Substitutions in a nanobody against a STAS/SEC14 domain protein

The target is a STAS/SEC14 domain-containing protein from Flammeovirga.

Target sequence: MKYSEKYKSDFQKIEWDDSSKILKTTWNTPINISEELYRNEVLQYLRVTEEMAPKLLLVDAIRAYYNVRPDTQDWINERSVILNKKIGLQKMAFIVSSDIFSQMSFEKILDKTTSEIDLFKLQYFDDEHNATDWLINSLD

Starting nanobody: QLQLVESGGGLVQAGGSLRLSCTASGSARLMGWFRQGPGKEREFVAVIAVLTGNTYYVDSVKGRFTISRDNAKNTLYLQMNSLKSEDTAVYYCAAITGYFNPREYWGKGTRVTVSS

Predicted starting complex, target first:
């Protein structure tokens, strides 16, 4: 993988690998980040993702410590559904801490059933190498 | 914290119908129903994507069960028709709130008993 930088702030880095066509976003949001700053970072993520229109998206959320407010989660979900459909997203991989990963049961069950409910495949990992391997596997 | 409260469970005769409800205290990305029968592992039943309305069902309930949602009330429904004894279970409402900071929430369950 050979990522080039597309955006960087104190809270997020967005990188592109031209060979695999993976867009990678890495979040580093302290627990006490302001709502205004957090929403601005989401807007930057949406902007770059629209520009690059990736089919394969990697989200490193290991250091995403901010506990997103319910109204902000709605705000993100609404915009994400529209964008993911517009760009024709195929796969999204999230890297979370091993502790969070071990506690996730609902998403692991749904990931086995189908991509039909989200129009793309979504899976969670506790390791970047496994996430990348899954993204580039055209057969799943 | 997202709270999920199920209702509508009860005793019903085979071939009958029952509608389960789940009231959510807020929004979610996905909402769904799971069930656990006596001596069995918890199994997936149905799911709906809140914003798109797309649904998916386990094969054993296709054509008999319908998942739906009232967006204004944050209420999830499971219409259960042509009930069979193997549908006897505790039914759980479940939700995932988002992509970036996913949180799983589960209700306490509502019991459905299908008698012959």
């Amino acid at each position: 993988m050979k990522y080039s930088e597309k955006y960087k702030s104190d809270f997020q880095k967005i990188e592109w690998d031209d060979s695999s066509k993976i867009l990678k976003t890495t979040w580093n949001t302290p627990i006490n980040i302001s709502e205004e700053l957090y929403r601005n970072e989401v807007l930057q993520y949406l902007r770059v993702t629209e520009e690059m229109a990736p089919k394969l998206l990697l989200v490193d959320a290991i250091r995403a410590y901010y506990n997103v407010r319910p109204d902000t989660q709605d705000w993100i979900n609404e915009r994400s559904v529209i964008l993911n459909k517009k760009i024709g997203l195929q796969k999204m991989a999230f890297i979370v801490s091993s502790d969070i990963f071990s506690q996730m049961s609902f998403e692991k069950i749904l990931d086995k059933t189908t991509s039909e409910i989200d129009l793309f495949k979504l899976q969670y990992f506790d390791d970047e190498h496994n996430a990348t391997d899954w993204l580039i596997n055209s057969l799943d | 914290q997202l709270q999920l409260v199920e209702s509508g469970g009860g005793l019903v005769q085979a071939g009958g119908s029952l509608r389960l409800s789940c009231t959510a205290s807020g929004s979610a990305r996905l909402m769904g129903w799971f069930r656990q029968g006596p001596g069995k592992e918890r199994e997936f039943v149905a799911v709906i994507a809140v914003l798109t309305g797309n649904t998916y069902y386990v094969d054993s309930v296709k054509g008999r069960f319908t998942i739906s949602r009232d967006n204004a009330k944050n209420t999830l429904y499971l219409q259960m028709n042509s009930l069979k004894s193997e549908d006897t279970a505790v039914y759980y409402c479940a939700a995932i709130t988002g992509y970036f900071n996913p949180r799983e929430y589960w209700g306490k369950g509502t019991r459905v008993t299908v008698s012959s």

Every structure and outcome here comes from prediction, and none has been measured.

Step 1 gives the binder isoleucine in place of Thr55, which grazes target Ile117, and glutamate in place of Ile96, which rests against target Phe106 and Glu107. The pair comes out ahead in the prediction and becomes the parent sequence. Ile55 stays peripheral, while Glu96 meets target Met104 and Phe106 and hydrogen bonds to Tyr124. That bond may help, though neither substitution is tested alone.

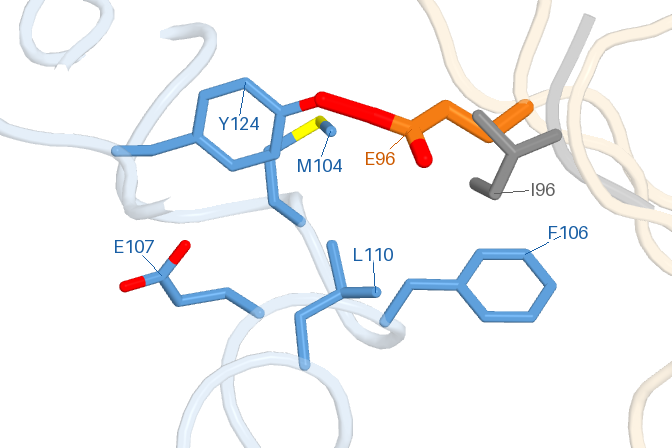
Glutamate (orange) in place of binder Ile96 (gray), with target Met104, Phe106, Glu107 and Tyr124 in blue. In every panel, a dashed line is a polar contact in that particular model; the discussion ignores those that don't recur across predictions.

Step 2 tries tryptophan in place of Arg29, which forms a salt bridge with target Asp118, and glutamine in place of Tyr99, which lies among target residues including Phe94, Phe120 and Leu122. The result is inferior by the score. Trp29 leans on target Leu122, and Gln99 hydrogen bonds to target Ser80, probably too little to replace a charge pair and broad aromatic packing.

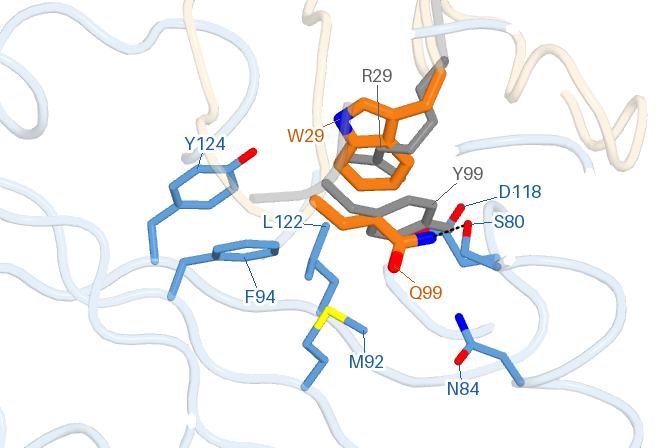
Glutamine in place of Tyr99 and tryptophan in place of Arg29, near target Ser80, Phe94 and Asp118.

Step 3 puts tyrosine in place of Ala28, which skims target Asp74 and Asn77, and lysine in place of Glu104, which hydrogen bonds to the backbone of target Ser105 and Phe106. This comes out far behind in the prediction. No reliable pose emerges, so the cause is uncertain, although lysine cannot accept hydrogen bonds as glutamate does.

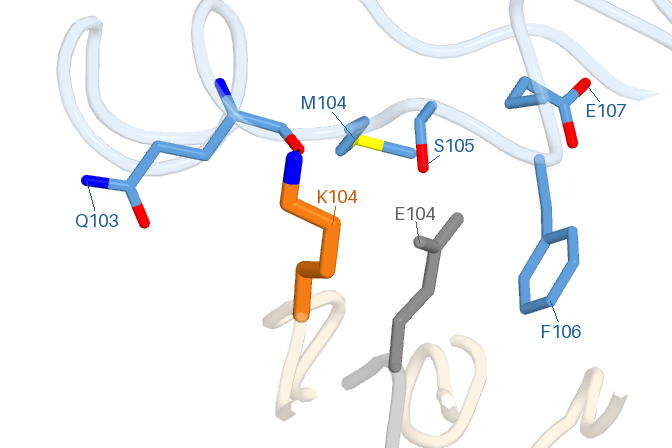
Lysine in place of binder Glu104, near target Met104, Ser105 and Phe106.

Step 4 has only asparagine in place of Arg29, the partner of target Asp118. By the score, it is inferior to the parent sequence. Asn29 hydrogen bonds to target Gln73, which apparently does not make up for the salt bridge.

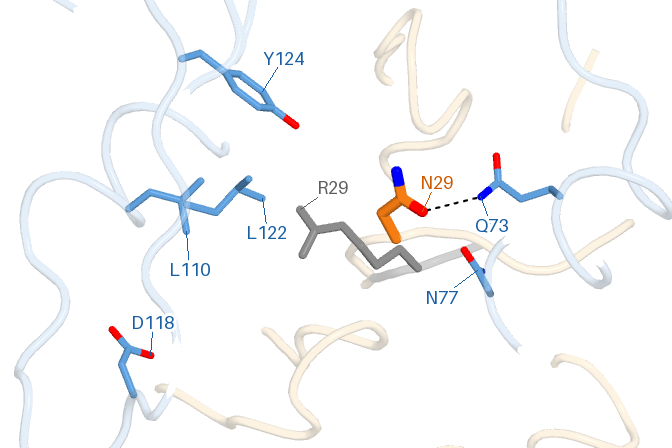
Asparagine in place of Arg29, with target Gln73 and Asp118.

Step 5 brings phenylalanine in place of Ala49, just within reach of target Ile117, and threonine in place of Tyr56, which lies against target Thr113 and Ile117. The design comes out behind. Phe49 reaches target Leu110 and Ile117, but Thr56 makes little contact and the Arg29 salt bridge disappears. Those losses may outweigh the added packing.

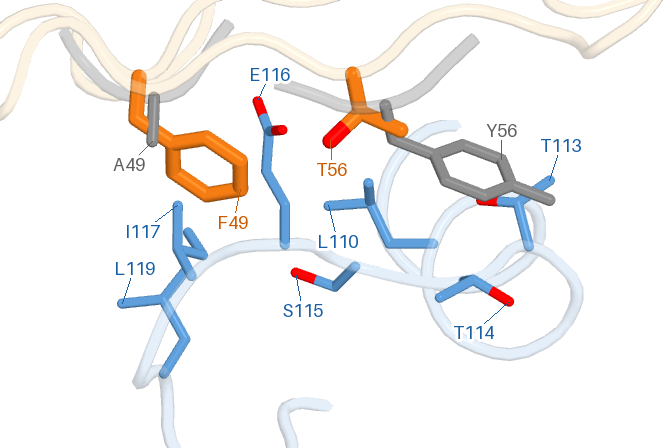
Threonine in place of Tyr56 and phenylalanine in place of Ala49, near target Leu110, Thr113 and Ile117.

Step 6 uses lysine in place of Ala28, at the fringe of target Asp74 and Asn77, and valine in place of Arg29, which pairs with target Asp118. It is far inferior by the score. The binder cannot be placed with confidence, so there are no contacts to explain the drop.

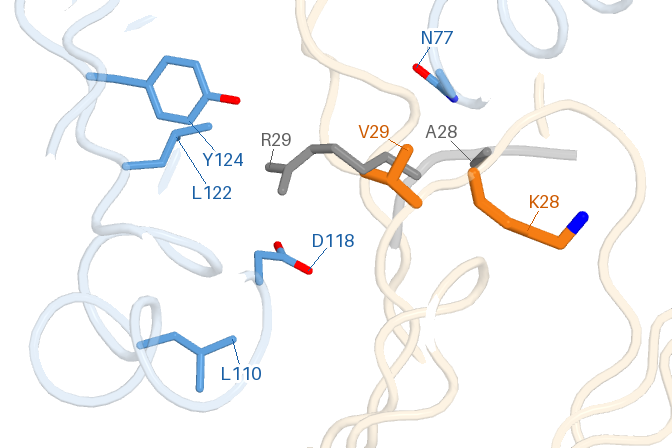
Valine in place of Arg29 and lysine in place of Ala28, with target Asn77 and Asp118.

Step 7 tests phenylalanine in place of Leu30, which lightly brushes target Phe106, Leu110 and Ile117. In the prediction it comes out behind. The ring presses against all three, but binder Glu96 loses its packing with target Met104 and Tyr124, suggesting that extra bulk here disturbs the neighboring fit.

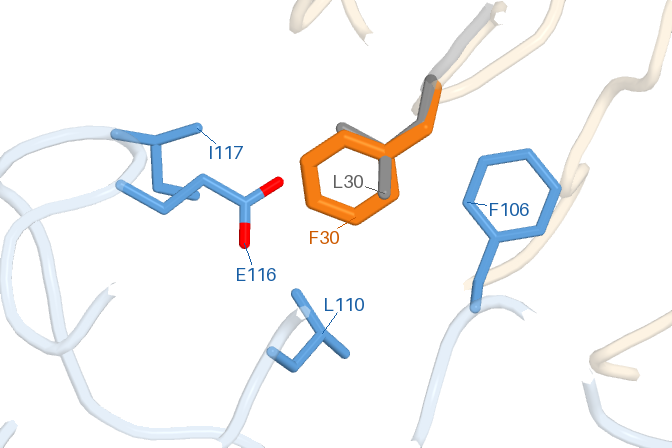
Phenylalanine in place of Leu30, beside target Phe106, Leu110 and Ile117.

Step 8 combines isoleucine in place of Ser27, which hydrogen bonds to target Asp74, with threonine in place of Glu104, which holds the target backbone at Ser105 and Phe106. The combination is inferior by the score. Ile27 touches Asp74 without bonding, and Thr104 seems too short to reach that backbone. Either loss could account for the result.

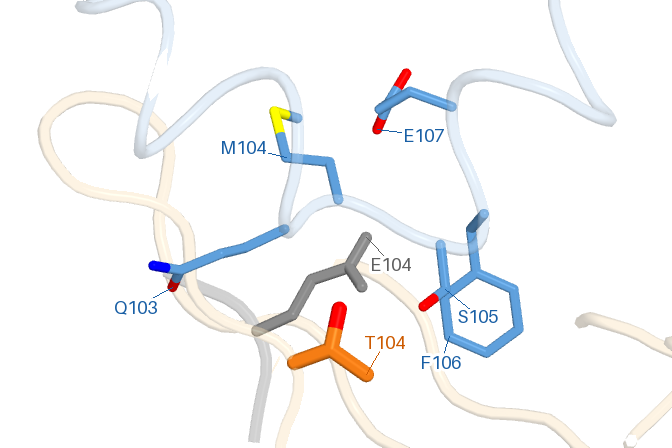
Threonine in place of binder Glu104, near target Met104, Ser105 and Phe106.

Step 9 places tyrosine at the position of Arg29, opposite target Asp118. It comes out behind the parent sequence. Tyr29 settles against target Leu122 and little else changes, which points to the missing charge pair as the cost.

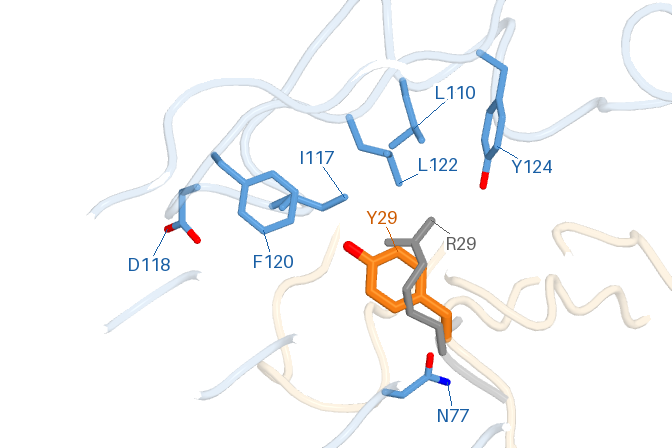
Tyrosine in place of Arg29, with target Asp118 and Leu122.

Step 10 has phenylalanine in place of Arg29, the salt bridge partner of target Asp118, and serine in place of Gly32, which hardly reaches target Phe106. The variant is inferior by the score. Phe29 contacts target Leu122 and Ser32 meets Phe106, but again packing seems a poor exchange for the salt bridge.

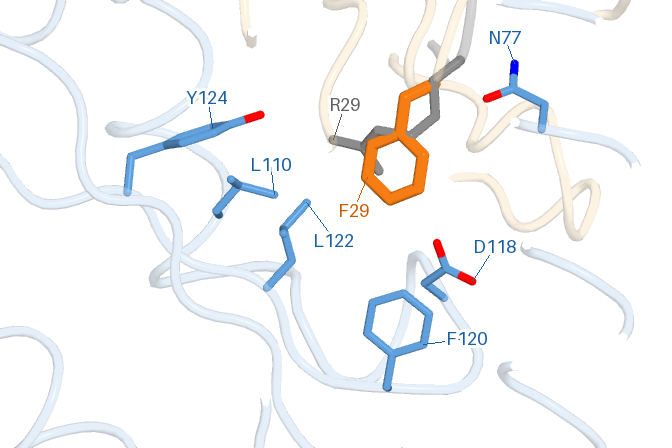
Phenylalanine in place of Arg29, with target Asp118 and Leu122.

Step 11 introduces lysine in place of Asn54, which hydrogen bonds to the backbone of target Glu116 and Ile117, and leucine in place of Phe100, which sits against target Trp27, Tyr45 and Ile76. This comes out ahead in the prediction, and both join the parent sequence. Lys54 forms a salt bridge with Glu116, while Leu100 keeps the ring's partners and adds target Val42. The gain could reflect the charge pair, a better fit in this hydrophobic pocket, or both.

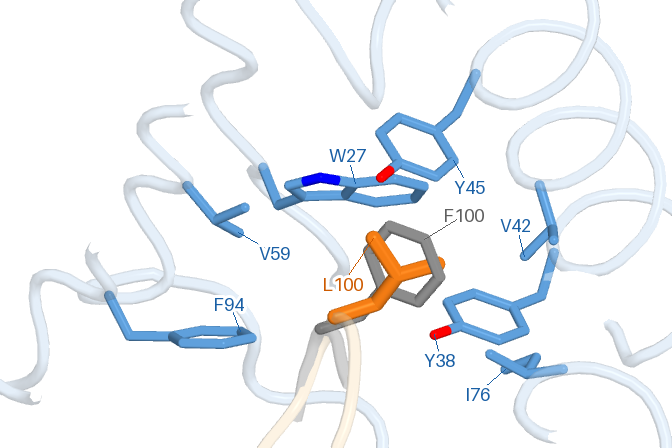
Leucine in place of Phe100, among target Trp27, Val42, Tyr45 and Ile76.

Step 12 tries alanine in place of Leu51, which contacts target Val81, Asp118 and Leu119, and aspartate in place of Thr97, which rests on target Gln73. By the score it is far inferior. Ala51 retains only Val81, Asp97 stays on Gln73, and binder Tyr99 loses a hydrogen bond to Asp118. Reduced packing and the cost of partly burying a charge are both plausible causes.

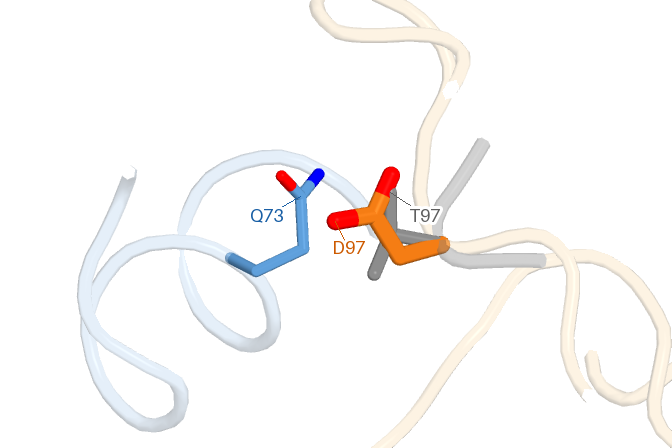
Aspartate in place of Thr97, beside target Gln73.

Step 13 puts valine in place of Leu51, next to target Val81, Asp118 and Leu119. It is superior by the score and is carried forward. Val51 also touches only Val81, but neighboring Thr52 now lies against Asp118, and binder Phe44 reaches target Phe106. A compact branched side chain may let the loop settle, although some hydrogen bonds are lost elsewhere.

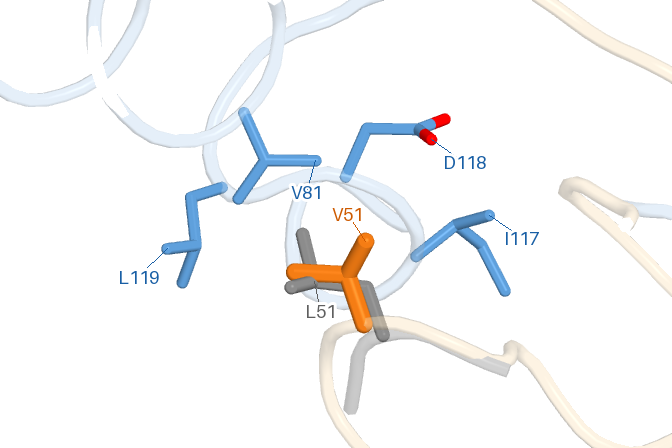
Valine in place of Leu51, near target Val81, Asp118 and Leu119.

Step 14 pairs phenylalanine in place of Ala95, which grazes target Phe106, with arginine in place of Leu100, which occupies the pocket around target Trp27. The design comes out far behind in the prediction. Phe95 adds no contact and Arg100 keeps only target Ile76. A charged group probably suits this greasy pocket poorly.

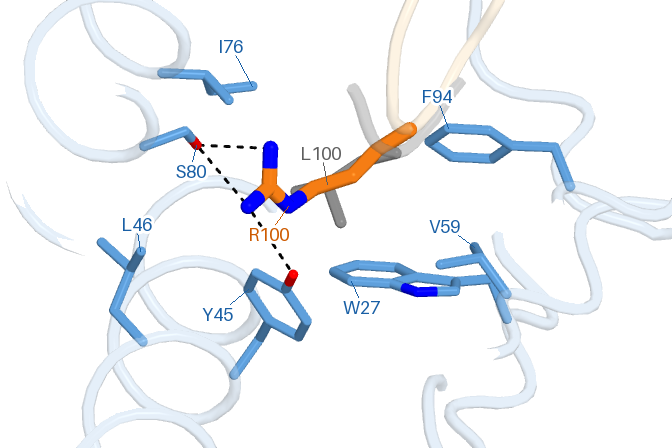
Arginine in place of Leu100, with target Trp27, Tyr45 and Ile76.

Step 15 brings lysine in place of Leu30, now resting on target Phe106 and Leu110, and asparagine in place of Thr52, which hydrogen bonds to the backbone of target Ile117 and touches Asp118 and Leu119. The outcome is far inferior by the score. Lys30 gains a salt bridge to Asp118, but Asn52 nearly loses contact with the target. The new charge pair apparently cannot cover the losses.

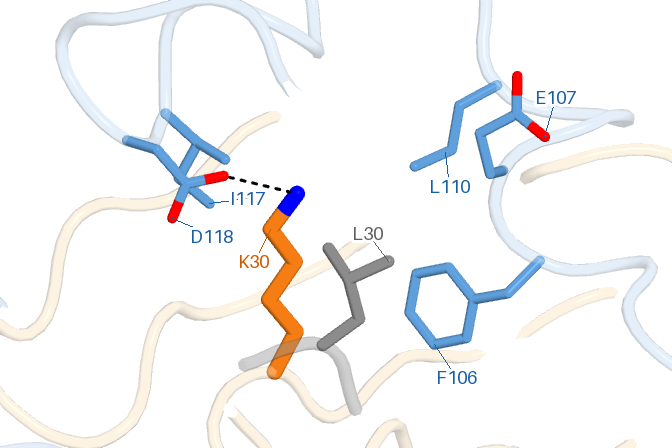
Lysine in place of Leu30, near target Phe106, Leu110 and Asp118.

Step 16 uses leucine in place of Arg29, which now bridges to both target Glu107 and Asp118, and tyrosine in place of Leu100, in the target's Trp27 pocket. It comes out far behind. Leu29 loses both salt bridges, a likely cost. Tyr100 keeps the same pocket partners, so the contacts do not show whether it adds a penalty.

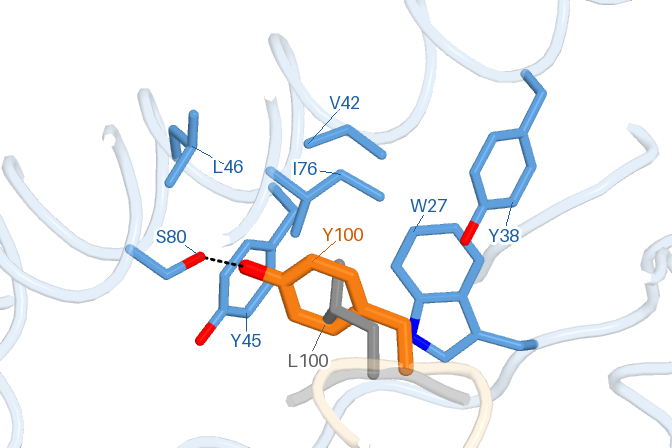
Tyrosine in place of Leu100, among target Trp27, Val42, Tyr45 and Ile76.

Step 17 tests phenylalanine in place of Tyr99, which hydrogen bonds to target Asp118, and valine in place of Pro102, which lies against target Phe94 and Tyr124. These are far inferior by the score. Phe99 packs broadly but lacks the bond, Val102 keeps proline's partners, and binder Arg29 loses target Glu107. The missing hydroxyl or a less rigid loop could be responsible.

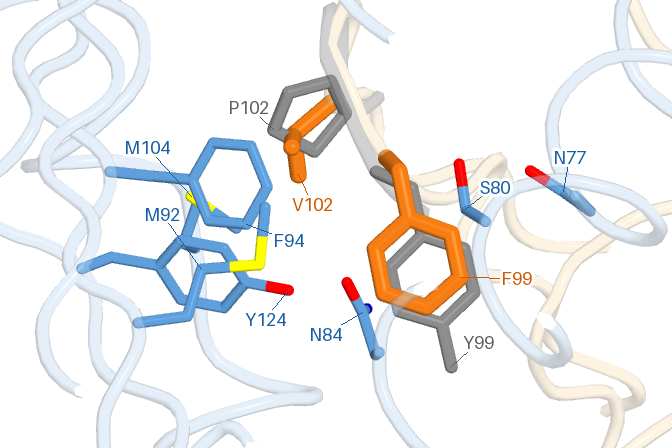
Phenylalanine in place of Tyr99 and valine in place of Pro102, near target Ser80, Phe94 and Tyr124.

Step 18 has leucine in place of Arg29, paired with target Glu107 and Asp118, and tryptophan in place of Tyr105, which skims target Asn67. The variant comes out behind in the prediction. Leu29 only brushes target Leu122 and Trp105 finds no lasting contact, so little seems to offset the lost salt bridges.

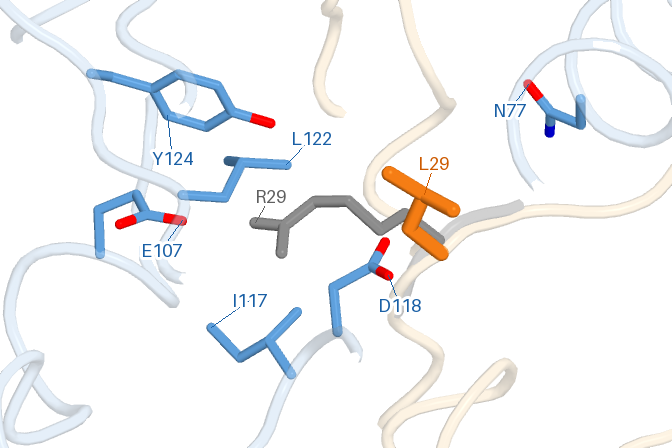
Leucine in place of Arg29, with target Glu107, Asp118 and Leu122.

The best design is the one from step 13, carrying Val51, Lys54, Ile55, Glu96 and Leu100. It comes out far ahead of the starting nanobody, with moderate confidence in its predicted interface.

Final sequence: QLQLVESGGGLVQAGGSLRLSCTASGSARLMGWFRQGPGKEREFVAVIAVVTGKIYYVDSVKGRFTISRDNAKNTLYLQMNSLKSEDTAVYYCAAETGYLNPREYWGKGTRVTVSS

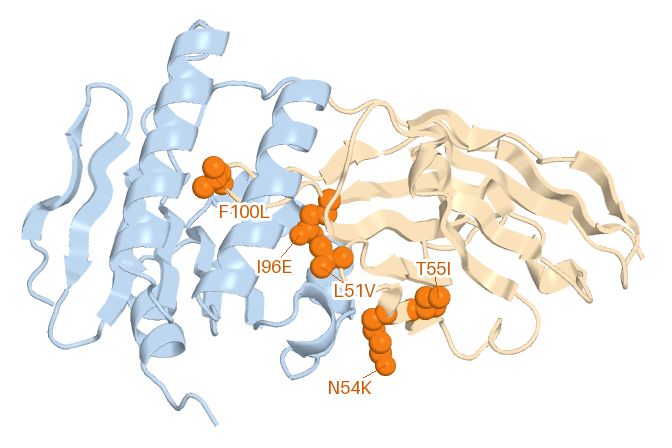
The whole final complex, with the target pale blue, the binder pale orange and the substituted side chains as orange spheres.

The predictions favor a binder whose loop from 96 to 104 carries much of the interface. Leu100 fills the hydrophobic pocket of target Trp27, Val42, Tyr45 and Ile76, Tyr99 offers both a ring and a hydroxyl, and Pro102 rests on target Phe94 and Tyr124. Glutamates at 96 and 104 supply hydrogen bonds to target Tyr124 and Ser105, although Glu96 sits near the like charge of target Glu107.

Elsewhere, they favor arginine at binder position 29, facing target Glu107 and Asp118, since every variant that replaces it falls behind. Modest hydrophobic side chains suit positions 30 and 51. Binder Ser27 and Thr52 add hydrogen bonds, while Phe34, Phe44 and Tyr56 cover the target patch of Phe106, Ile109 and Leu110. Lys54 and Ile55 make no firm contact in the final model, so their value is uncertain.

The predictions argue against a bulky ring at 30 and an uncharged residue at 29. With less certainty, because those substitutions come in pairs, they also disfavor a positive charge at 100, a shorter or positive side chain at 104, and replacing Thr52 or Tyr99. Against this target, a new contact is seldom predicted to pay when it costs an established salt bridge or a well-fitted hydrophobic contact.